User: An arginine sits among methionines on a helical face of my target, the Mu-like prophage protein gp16 from Enterobacterales. What does an antibody Fv need to bind there?

Target: MLMKNLIKIVHTGKNTLGWDEETYRGVLLRETGKQSAKECTAAELARVVRYMRRQGFTSLPKQGRKPRVAAGRQGMLSKIEALLASAGRPWGYLDGMIARMLGGKKPVEWLDDAQVCRLMQMLIMDAKRHGRL

Starting Fv: VH: QVQLVQSGAEVKKPGASVKVSCKASGYTFTDYTMHWVRQAPGQGLEWMGYIFALLNIIKYNEKFRGKATMTSDTSASTAYMELSSLRSDDTAVYYCARMEVMSGALDYWGQGTTVTVSS VL: DIVMTQSPSTLSASVGDRVTITCKASQDVYKWLAWYQQKPGKAPKLLISDASTLQSGVPSRFSGSGSGTEFTLTISSLQPDDFATYFCQQNRYSPLTFGQGTKLEIK

Structure prediction before any mutation:
């Protein structure tokens, strides 16, 4: 399930960056030691996605809409976006996290900075547990 | 095995500054926010704010904005809190505490640093 | 700011008594309520998180309950080690806020 999402992200990144098969396989081999995304671990695929982002691959079309927030917290939302993308999760994934954390459905735009920081910490710990960081 | 060890007691005159340290061990310092809590003599507990060292994100309780400055040294696993322009009503015990991420509770506390401000 | 109000402010009790301390939040804090114990000259110690989850190493005579705006800490049979000041604390919203404390004294 998580692996399927990462494979989709890698293929979307390849297409977005305009890479031919030779370029794609060369990057894959360099970043992971493997020639097929299906042979990679989640951690290896996350490395490829990070490389693609450095090459200009931005947000994924199927991840959903980025929440609109006050300018003072945009740095935290950018980190959350990267963590969600690395895990192959859409912005809507946060709705479940917020419901568990606060006991009710609230838009992320209505959270205070400490609550947003706590969501970010949860995603960081999840990423570390699953080798994406 | 988690341990938070704070710097020793300080006696300061009004107008001075003080910097309290909190050294963490037994866990990955950058995985958790470090909180600061004060307790004036005979009083309850008052949350001052936190630092998330991984990204240098700092949140102050607005009561202490301008009074307190929170920093960290990740290579030393140490959080710092500096109090400026000290007044006699800054006399208190200052605690650092780690927040457990899933519960949001402060699960480990430093031993406290007594700051006394007197003329 | 969410105001946390404890009652009673002071409680006199004897060893073996069952005691209950109440904490009321000015707004709904869901389950995000912690209880701490503090002895003179010592740092607070976390007893209960998430309103009712007992911390490792805390005796089973301590229990917590409640959700939303009203919470209780119960000690089913007081021991000499339990005479201390108790604080509740909400962590749903910033700023994090503590109750004013309940001092549990020997009768």
């Amino acid at each position: 399930m998580l692996m399927k999402n990462l494979i989709k992200i890698v293929h979307t990144g390849k297409n977005t960056l305009g890479w031919d098969e030779e370029t794609y396989r060369g990057v894959l081999l360099r970043e992971t030691g493997k020639q097929s995304a299906k042979e990679c671990t989640a951690a290896e695929l996350a490395r490829v996605v990070r490389y693609m982002r450095r090459q200009g691959f931005t947000s994924l079309p199927k991840q959903g809409r980025k929440p609109r927030v006050a300018a003072g917290r945009q740095g935290m939302l950018s980190k959350i976006e990267a963590l969600l993308a690395s895990a192959g999760r859409p912005w809507g994934y946060l709705d479940g996290m917020i419901a568990r954390m606060l006991g009710g459905k609230k838009p992320v735009e209505w959270l205070d900075d400490a609550q947003v920081c706590r969501l970010m910490q949860m995603l960081i710990m999840d990423a570390k547990r699953h080798g994406r960081l | 095995q988690v341990q938070l060890v704070q710097s020793g007691a300080e006696v300061k005159k009004p107008g001075a500054s003080v910097k309290v340290s909190c050294k963490a061990s037994g866990y990955t310092f950058t995985d958790y926010t470090m909180h600061w809590v004060r307790q004036a003599p005979g009083q309850g507990l008052e949350w001052m704010g936190y630092i998330f060292a991984l990204l240098n994100i700092i949140k102050y309780n607005e009561k202490f904005r301008g009074k307190a400055t929170m920093t960290s040294d990740t290579s030393a696993s140490t959080a710092y809190m500096e109090l400026s322009s000290l007044r006699s009503d800054d006399t208190a015990v200052y605690y650092c505490a780690r927040m457990e991420v899933m519960s949001g509770a402060l699960d480990y506390w430093g031993q406290g640093t007594t700051v006394t401000v007197s003329s | 700011d969410i105001v946390m109000t404890q009652s009673p402010s002071t409680l006199s009790a004897s060893v073996g008594d069952r005691v209950t301390i109440t904490c009321k939040a000015s707004q709904d804090v869901y389950k995000w309520l912690a209880w701490y114990q503090q002895k003179p000259g010592k740092a607070p110690k976390l007893l209960i998180s998430d309103a009712s989850t007992l911390q490792s190493g805390v005796p089973s005579r301590f229990s917590g309950s409640g959700s939303g705006t009203e919470f209780t800490l119960t000690i089913s049979s007081l021991q000499p080690d339990d005479f201390a000041t108790y604080f509740c604390q909400q962590n749903r919203y910033s700023p994090l806020t503590f109750g004013q404390g309940t001092k549990l004294e020997i009768k």

Model: We can compare each variant with the template, the best design so far. All structures and effects on binding here are computed, and none has been tested experimentally. Antibody residues are marked heavy or light and numbered sequentially along each chain.

User: What consequence does heavy p.Tyr50Ala/light p.Tyr30Ile/light p.Arg92Met have for binding?

Model: The starting Fv has no reliable placement on the target, so these residues, in CDR-H2, CDR-L1 and CDR-L3 respectively, have no assignable contacts. Predicted binding is about unchanged, and the template stays. The placement is still uncertain, and the mutations' separate effects are unknown.

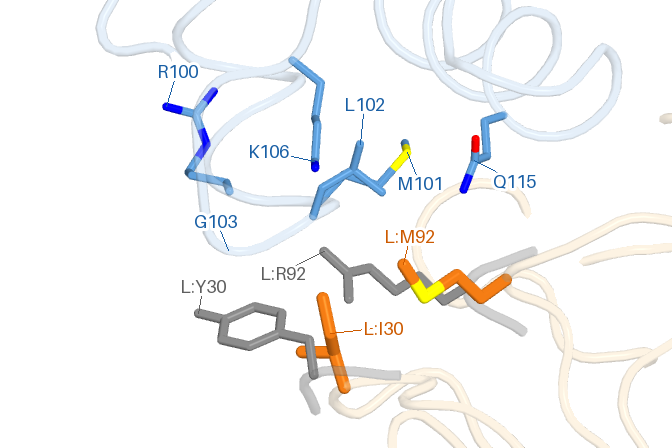
Light p.Arg92Met/p.Tyr30Ile is shown near target Leu102, Gly103 and Gln115, with old side chains gray, new ones orange and target residues blue. Only one of the repeated predictions is pictured each time, with dashes for its possible hydrogen bonds; only those that persist from model to model count as bonds in the text.

User: Tell me whether light p.Tyr30Arg affects binding.

Model: The tyrosine's partners are unknown, but the mutation seems to matter: predicted binding weakens. This variant also lacks a dependable pose, so contacts cannot explain the loss.

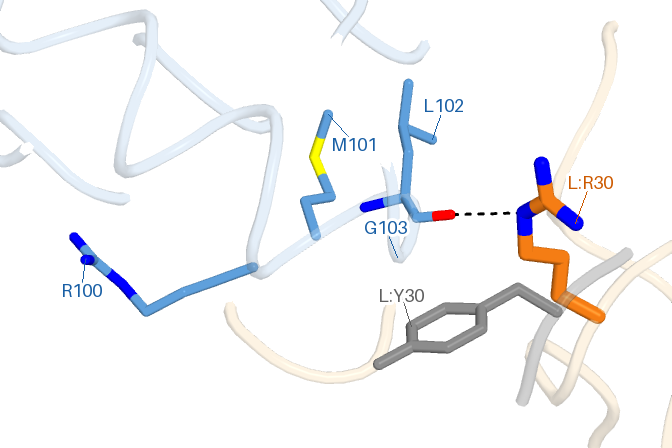
Light p.Tyr30Arg is shown beside target Arg100, Met101, Leu102 and Gly103.

User: Would you expect heavy p.Tyr50Leu, at another position without assignable contacts, to help the Fv engage?

Model: No, it is predicted to hinder engagement. Leucine may be a poor substitute for the aromatic ring, but without a settled pose that is a guess. The starting Fv remains the template.

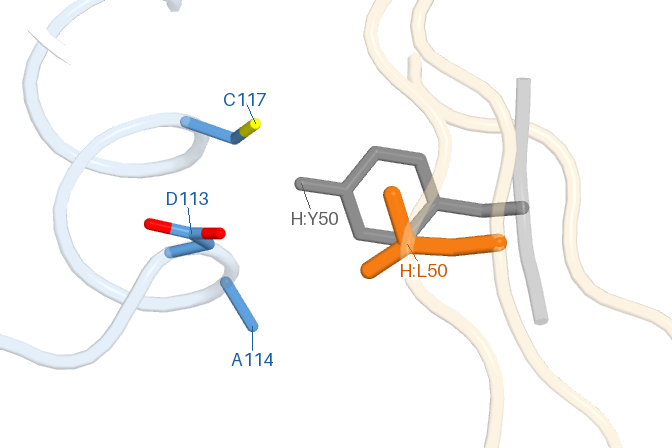
Heavy p.Tyr50Leu is shown with target Asp113, Ala114 and Cys117.

User: What does light p.Ser94Thr do to binding?

Model: This CDR-L3 serine has no identifiable partner. Predicted binding becomes far stronger, and the variant becomes the template. The Fv now takes a definite position, with light Thr94 hydrogen-bonding to target Asp112 through both backbone and side chain. Threonine keeps the hydroxyl and adds a methyl branch, which may steady the CDR against this target loop.

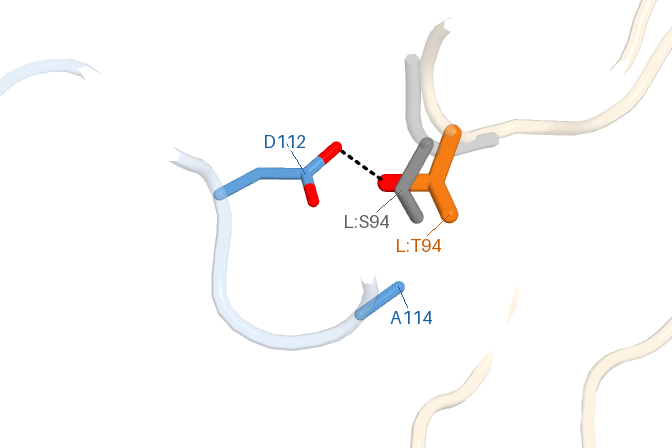
Light p.Ser94Thr is shown with target Asp112 and Ala114.

User: Tell me whether light p.Tyr30Ser affects how this template binds.

Model: The tyrosine now rests against target Leu102 and Gly103. Replacing it greatly weakens predicted binding, and the Fv loses its defined placement. Serine is probably too small to cover that surface or support CDR-L1 as the ring does.

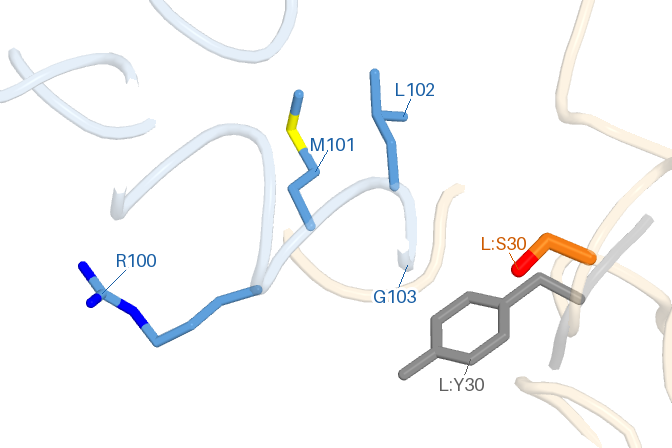
Light p.Tyr30Ser is shown near target Leu102 and Gly103.

User: Heavy Leu55 in CDR-H2 lies against target Met120. Would you expect heavy p.Leu55Gly to help?

Model: No, it is expected to hinder engagement severely. No trustworthy pose remains. Glycine removes a hydrophobic partner for the methionine and loosens the backbone, and either could account for the loss.

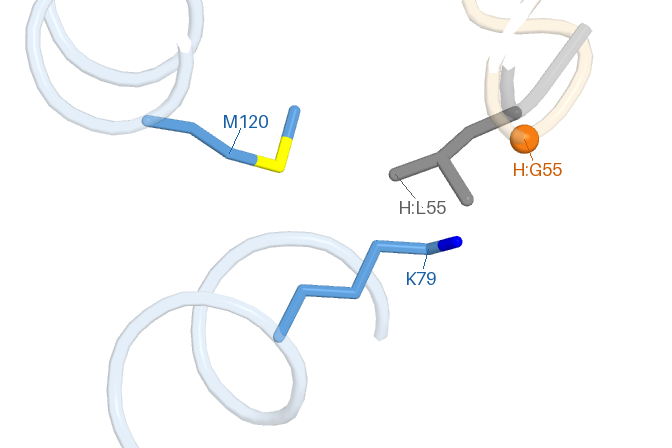
Heavy p.Leu55Gly is shown with target Lys79 and Met120.

User: What consequence does heavy p.Tyr32Ala/p.Phe52Met/p.Ser103Gly have?

Model: Heavy Tyr32 in CDR-H1 grazes target Gln121 and Met125, and heavy Ser103 in CDR-H3 grazes target Arg118. Heavy Phe52 in CDR-H2 nestles against target Cys117, Met120, Gln121 and Ile124. Modelled binding becomes far weaker, and the pose is no longer reliable. Losing a flat ring across successive helical turns is a plausible cause, but no mutation can be blamed individually.

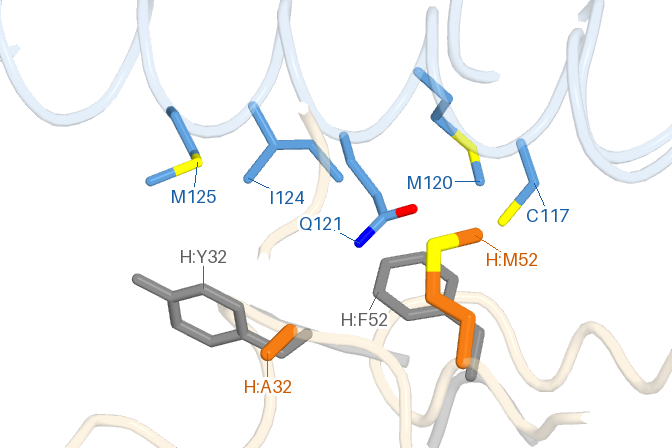
Heavy p.Phe52Met/p.Tyr32Ala is overlaid on the template's pose beside target Cys117, Met120, Gln121, Ile124 and Met125.

User: Tell me whether light p.Trp32His affects binding.

Model: This CDR-L1 tryptophan leans on target Met101 and hydrogen-bonds to its backbone. The mutation doesn't appear to change predicted binding, so it is not carried forward. Histidine keeps both interactions, suggesting that a smaller ring with a nitrogen donor suffices. The side-chain bond from light Thr94 to target Asp112 disappears, so that bond alone may not explain threonine's benefit.

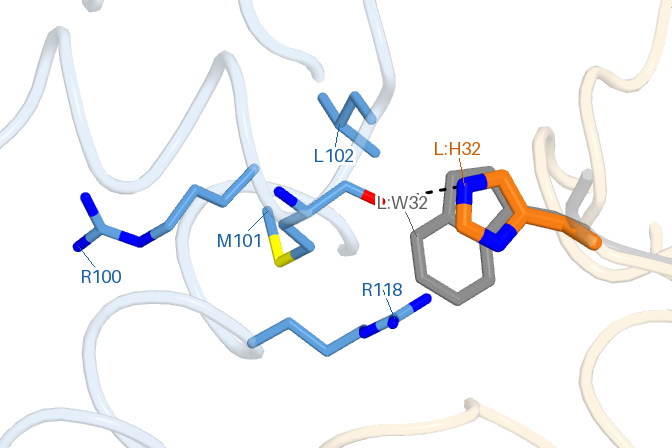
Light p.Trp32His is shown with target Met101, Leu102 and Arg118.

User: Light Arg92 lies along target Leu102 and hydrogen-bonds to that residue's backbone, while its own backbone bonds to target Gln115. Should light p.Arg92Ser help?

Model: No, the prediction is that it hinders engagement. Of those interactions, only the bond to target Gln115 survives. Light Tyr30 also loses contact with target Gly103, and light Thr94 loses its side-chain bond to target Asp112. Serine seems too short to reach the target's leucine, and neighboring residues may shift as a result.

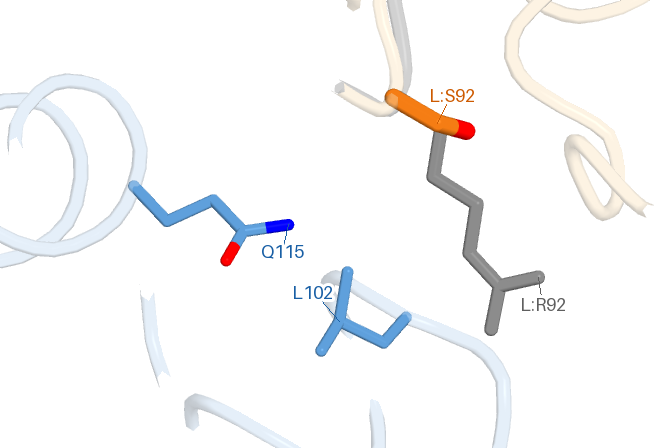
Light p.Arg92Ser is shown with target Leu102 and Gln115.

User: What consequence does heavy p.Met102Trp have for binding?

Model: This CDR-H3 methionine contacts target Met122, and its backbone hydrogen-bonds to target Arg118. Computed binding is essentially unchanged, and the template keeps methionine. Tryptophan makes the same contacts, so the position apparently accepts extra hydrophobic bulk without profiting from it.

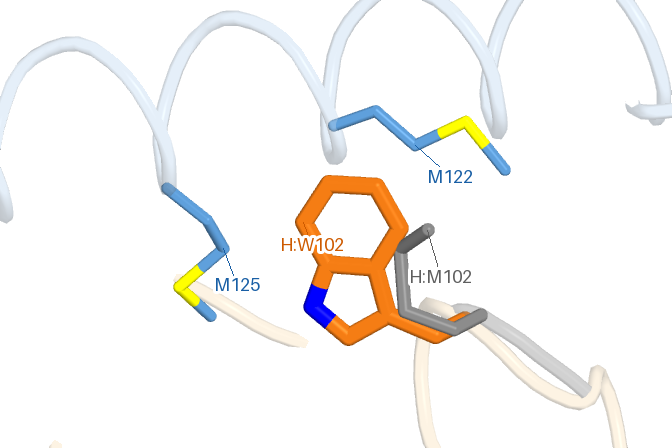
Heavy p.Met102Trp is shown with target Met122 and Met125.

User: Tell me whether heavy p.Tyr50Lys makes a difference.

Model: In this template, the tyrosine sits against target Ala114. The mutation does seem to matter: predicted binding weakens sharply, and the Fv cannot be placed with confidence. A flexible, charged side chain probably covers that small nonpolar spot less well than a ring.

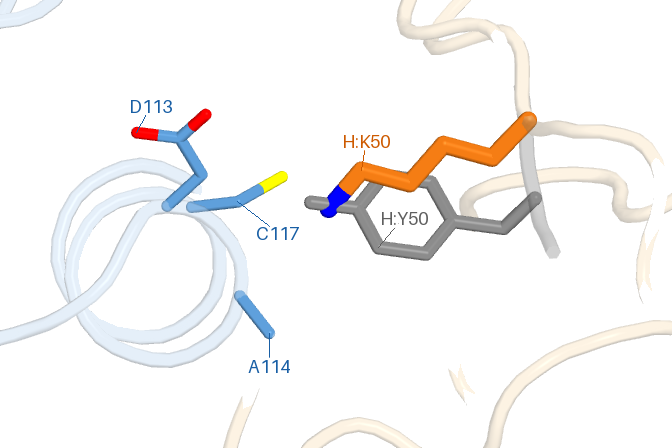
Heavy p.Tyr50Lys is shown with target Asp113, Ala114 and Cys117.

User: Heavy Leu54 in CDR-H2 only brushes target Ile124. Would you expect heavy p.Leu54Tyr to help?

Model: No, it is predicted to hinder engagement. Yet tyrosine makes fuller contact with target Ile124, and heavy Tyr50 gains contact with target Cys117. The contacts don't explain this result, a reminder that more touching need not mean a better design.

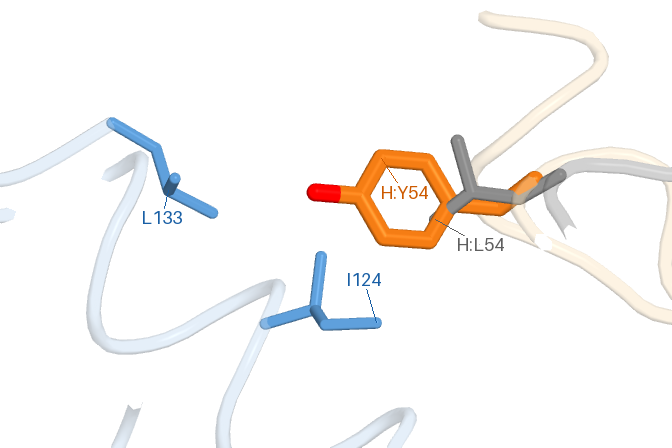
Heavy p.Leu54Tyr is shown with target Ile124 and Leu133.

User: What happens to binding with heavy p.Met99Asp?

Model: This CDR-H3 methionine makes only glancing contact with target Arg118. Predicted binding becomes far weaker, with no dependable pose. An acid near arginine might suggest a salt bridge, but methionine may be supporting the CDR from within, where burying a charge would be costly.

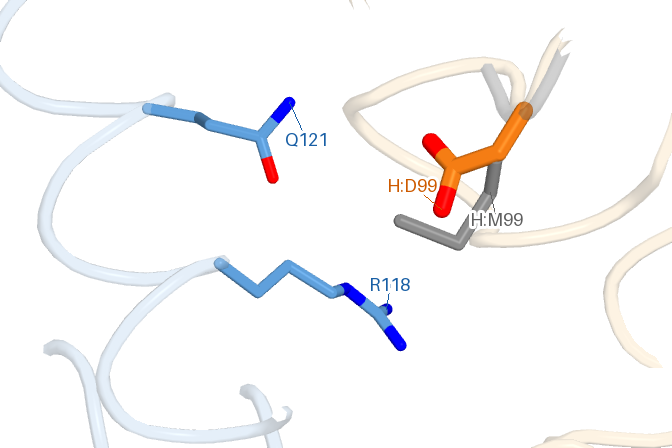
Heavy p.Met99Asp is overlaid on the template's pose near target Arg118 and Gln121.

User: Tell me whether heavy p.Val101Gln affects binding.

Model: This CDR-H3 valine fits against target Gln121, Met122 and Met125, with its backbone hydrogen-bonded to target Arg118. Modelled binding weakens greatly, and the placement becomes uncertain. Longer, polar glutamine probably fits badly where a compact hydrophobic group meets the methionines. The template still carries only light p.Ser94Thr.

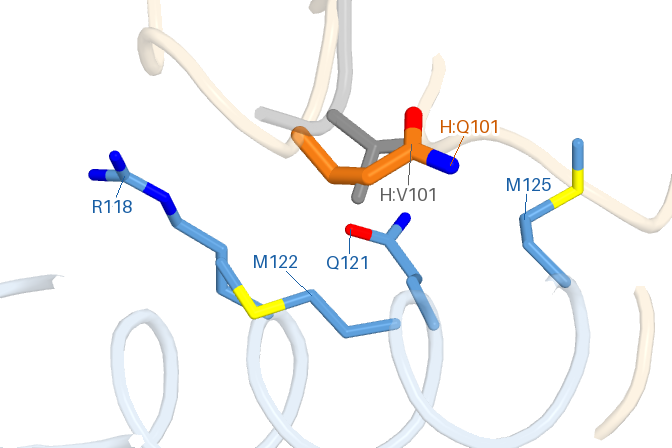
Heavy p.Val101Gln is shown with target Arg118, Gln121, Met122 and Met125.

User: Would you expect heavy p.Gly104Asn/light p.Trp32His/light p.Arg92Tyr to help the Fv engage?

Model: Heavy Gly104 in CDR-H3 scarcely reaches target Arg118, light Trp32 engages target Met101, and light Arg92 engages target Leu102 and Gln115. The combination is predicted to help, and it becomes the template.

Heavy Asn104 now lies against target Arg118. Light His32 contacts target Leu102 and hydrogen-bonds to its backbone. Light Tyr92 lacks arginine's bond to that backbone, but still covers the leucine and keeps the bond to target Gln115. Elsewhere, light Tyr93 gains a hydrogen bond to target Lys106 and contact with target Asp112, and heavy Leu54 settles onto target Ile124.

Light Tyr30 leaves target Leu102 and Gly103, so those contacts seem dispensable in this setting. The gain may reflect a better fit around target Leu102 and Arg118, but it cannot be assigned to one mutation; the histidine alone is about neutral.

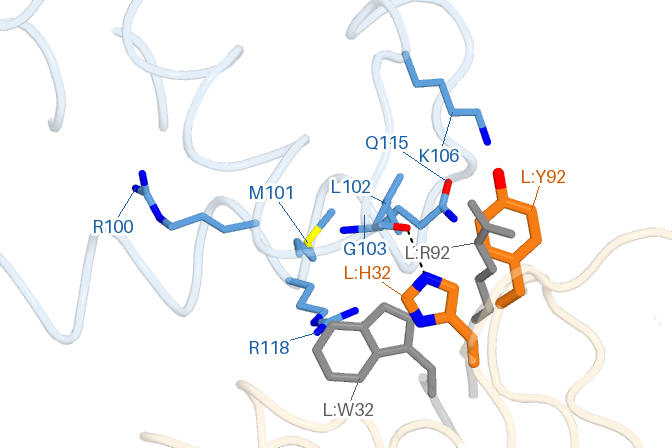
Light p.Arg92Tyr/p.Trp32His is shown with target Met101, Leu102, Lys106, Gln115 and Arg118.

User: What consequence does light p.Leu96Tyr have?

Model: This CDR-L3 leucine has no consistent contact with the target. Predicted binding becomes stronger, and the mutation joins the template. Tyrosine only skims target Ala114, but heavy Asn104 gains a hydrogen bond to target Arg118, while light Thr94 loses its side-chain bond to target Asp112. The benefit may be indirect, with the larger ring helping to position CDR-H3.

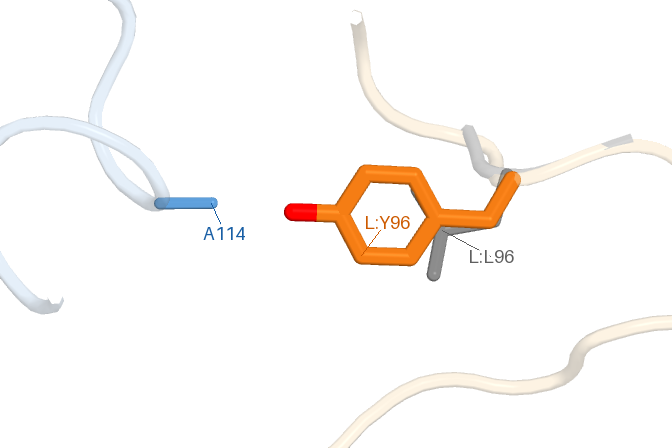
Light p.Leu96Tyr is shown with target Ala114.

User: Which design is best overall, and what does this target want?

Model: The best carries heavy p.Gly104Asn and light p.Trp32His/p.Arg92Tyr/p.Ser94Thr/p.Leu96Tyr. Its predicted binding is far better than the starting Fv's, with moderate confidence in the modelled interface.

Its sequence is: VH: QVQLVQSGAEVKKPGASVKVSCKASGYTFTDYTMHWVRQAPGQGLEWMGYIFALLNIIKYNEKFRGKATMTSDTSASTAYMELSSLRSDDTAVYYCARMEVMSNALDYWGQGTTVTVSS VL: DIVMTQSPSTLSASVGDRVTITCKASQDVYKHLAWYQQKPGKAPKLLISDASTLQSGVPSRFSGSGSGTEFTLTISSLQPDDFATYFCQQNYYTPYTFGQGTKLEIK

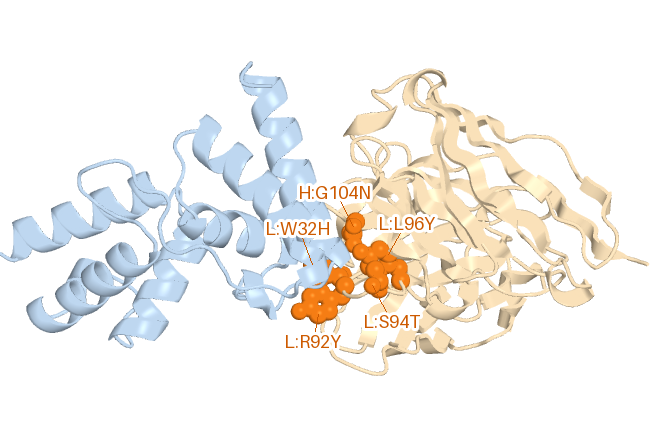
The whole complex shows the target in pale blue and the Fv in pale orange, with side chains that differ from the start as orange spheres.

The predictions favor surrounding target Arg118 with neutral hydrogen-bond partners: the backbones of heavy Val101 and Met102 and the side chain of heavy Asn104. Beside target Met122, they favor a compact hydrophobic residue at heavy 101 and accept methionine or tryptophan at heavy 102.

Along the helical face they favor aromatic and aliphatic side chains: heavy Tyr50 on target Ala114, heavy Phe52 between target Cys117 and Ile124, heavy Leu54 on target Ile124, and heavy Leu55 on target Lys79 and Met120. Heavy Ile57 also meets target Met76, and heavy Asp31 forms a salt bridge with target Lys128, though no variant tests either.

In the light chain, they favor rings at 32 and 92 around target Leu102, threonine at 94 and tyrosine at 30 and 96, with light Tyr93 reaching target Lys106. They disfavor lysine at heavy 50, aspartate at heavy 99, glutamine at heavy 101 and tyrosine at heavy 54, as well as cutting heavy 55, light 30 or light 92 down to a very small residue.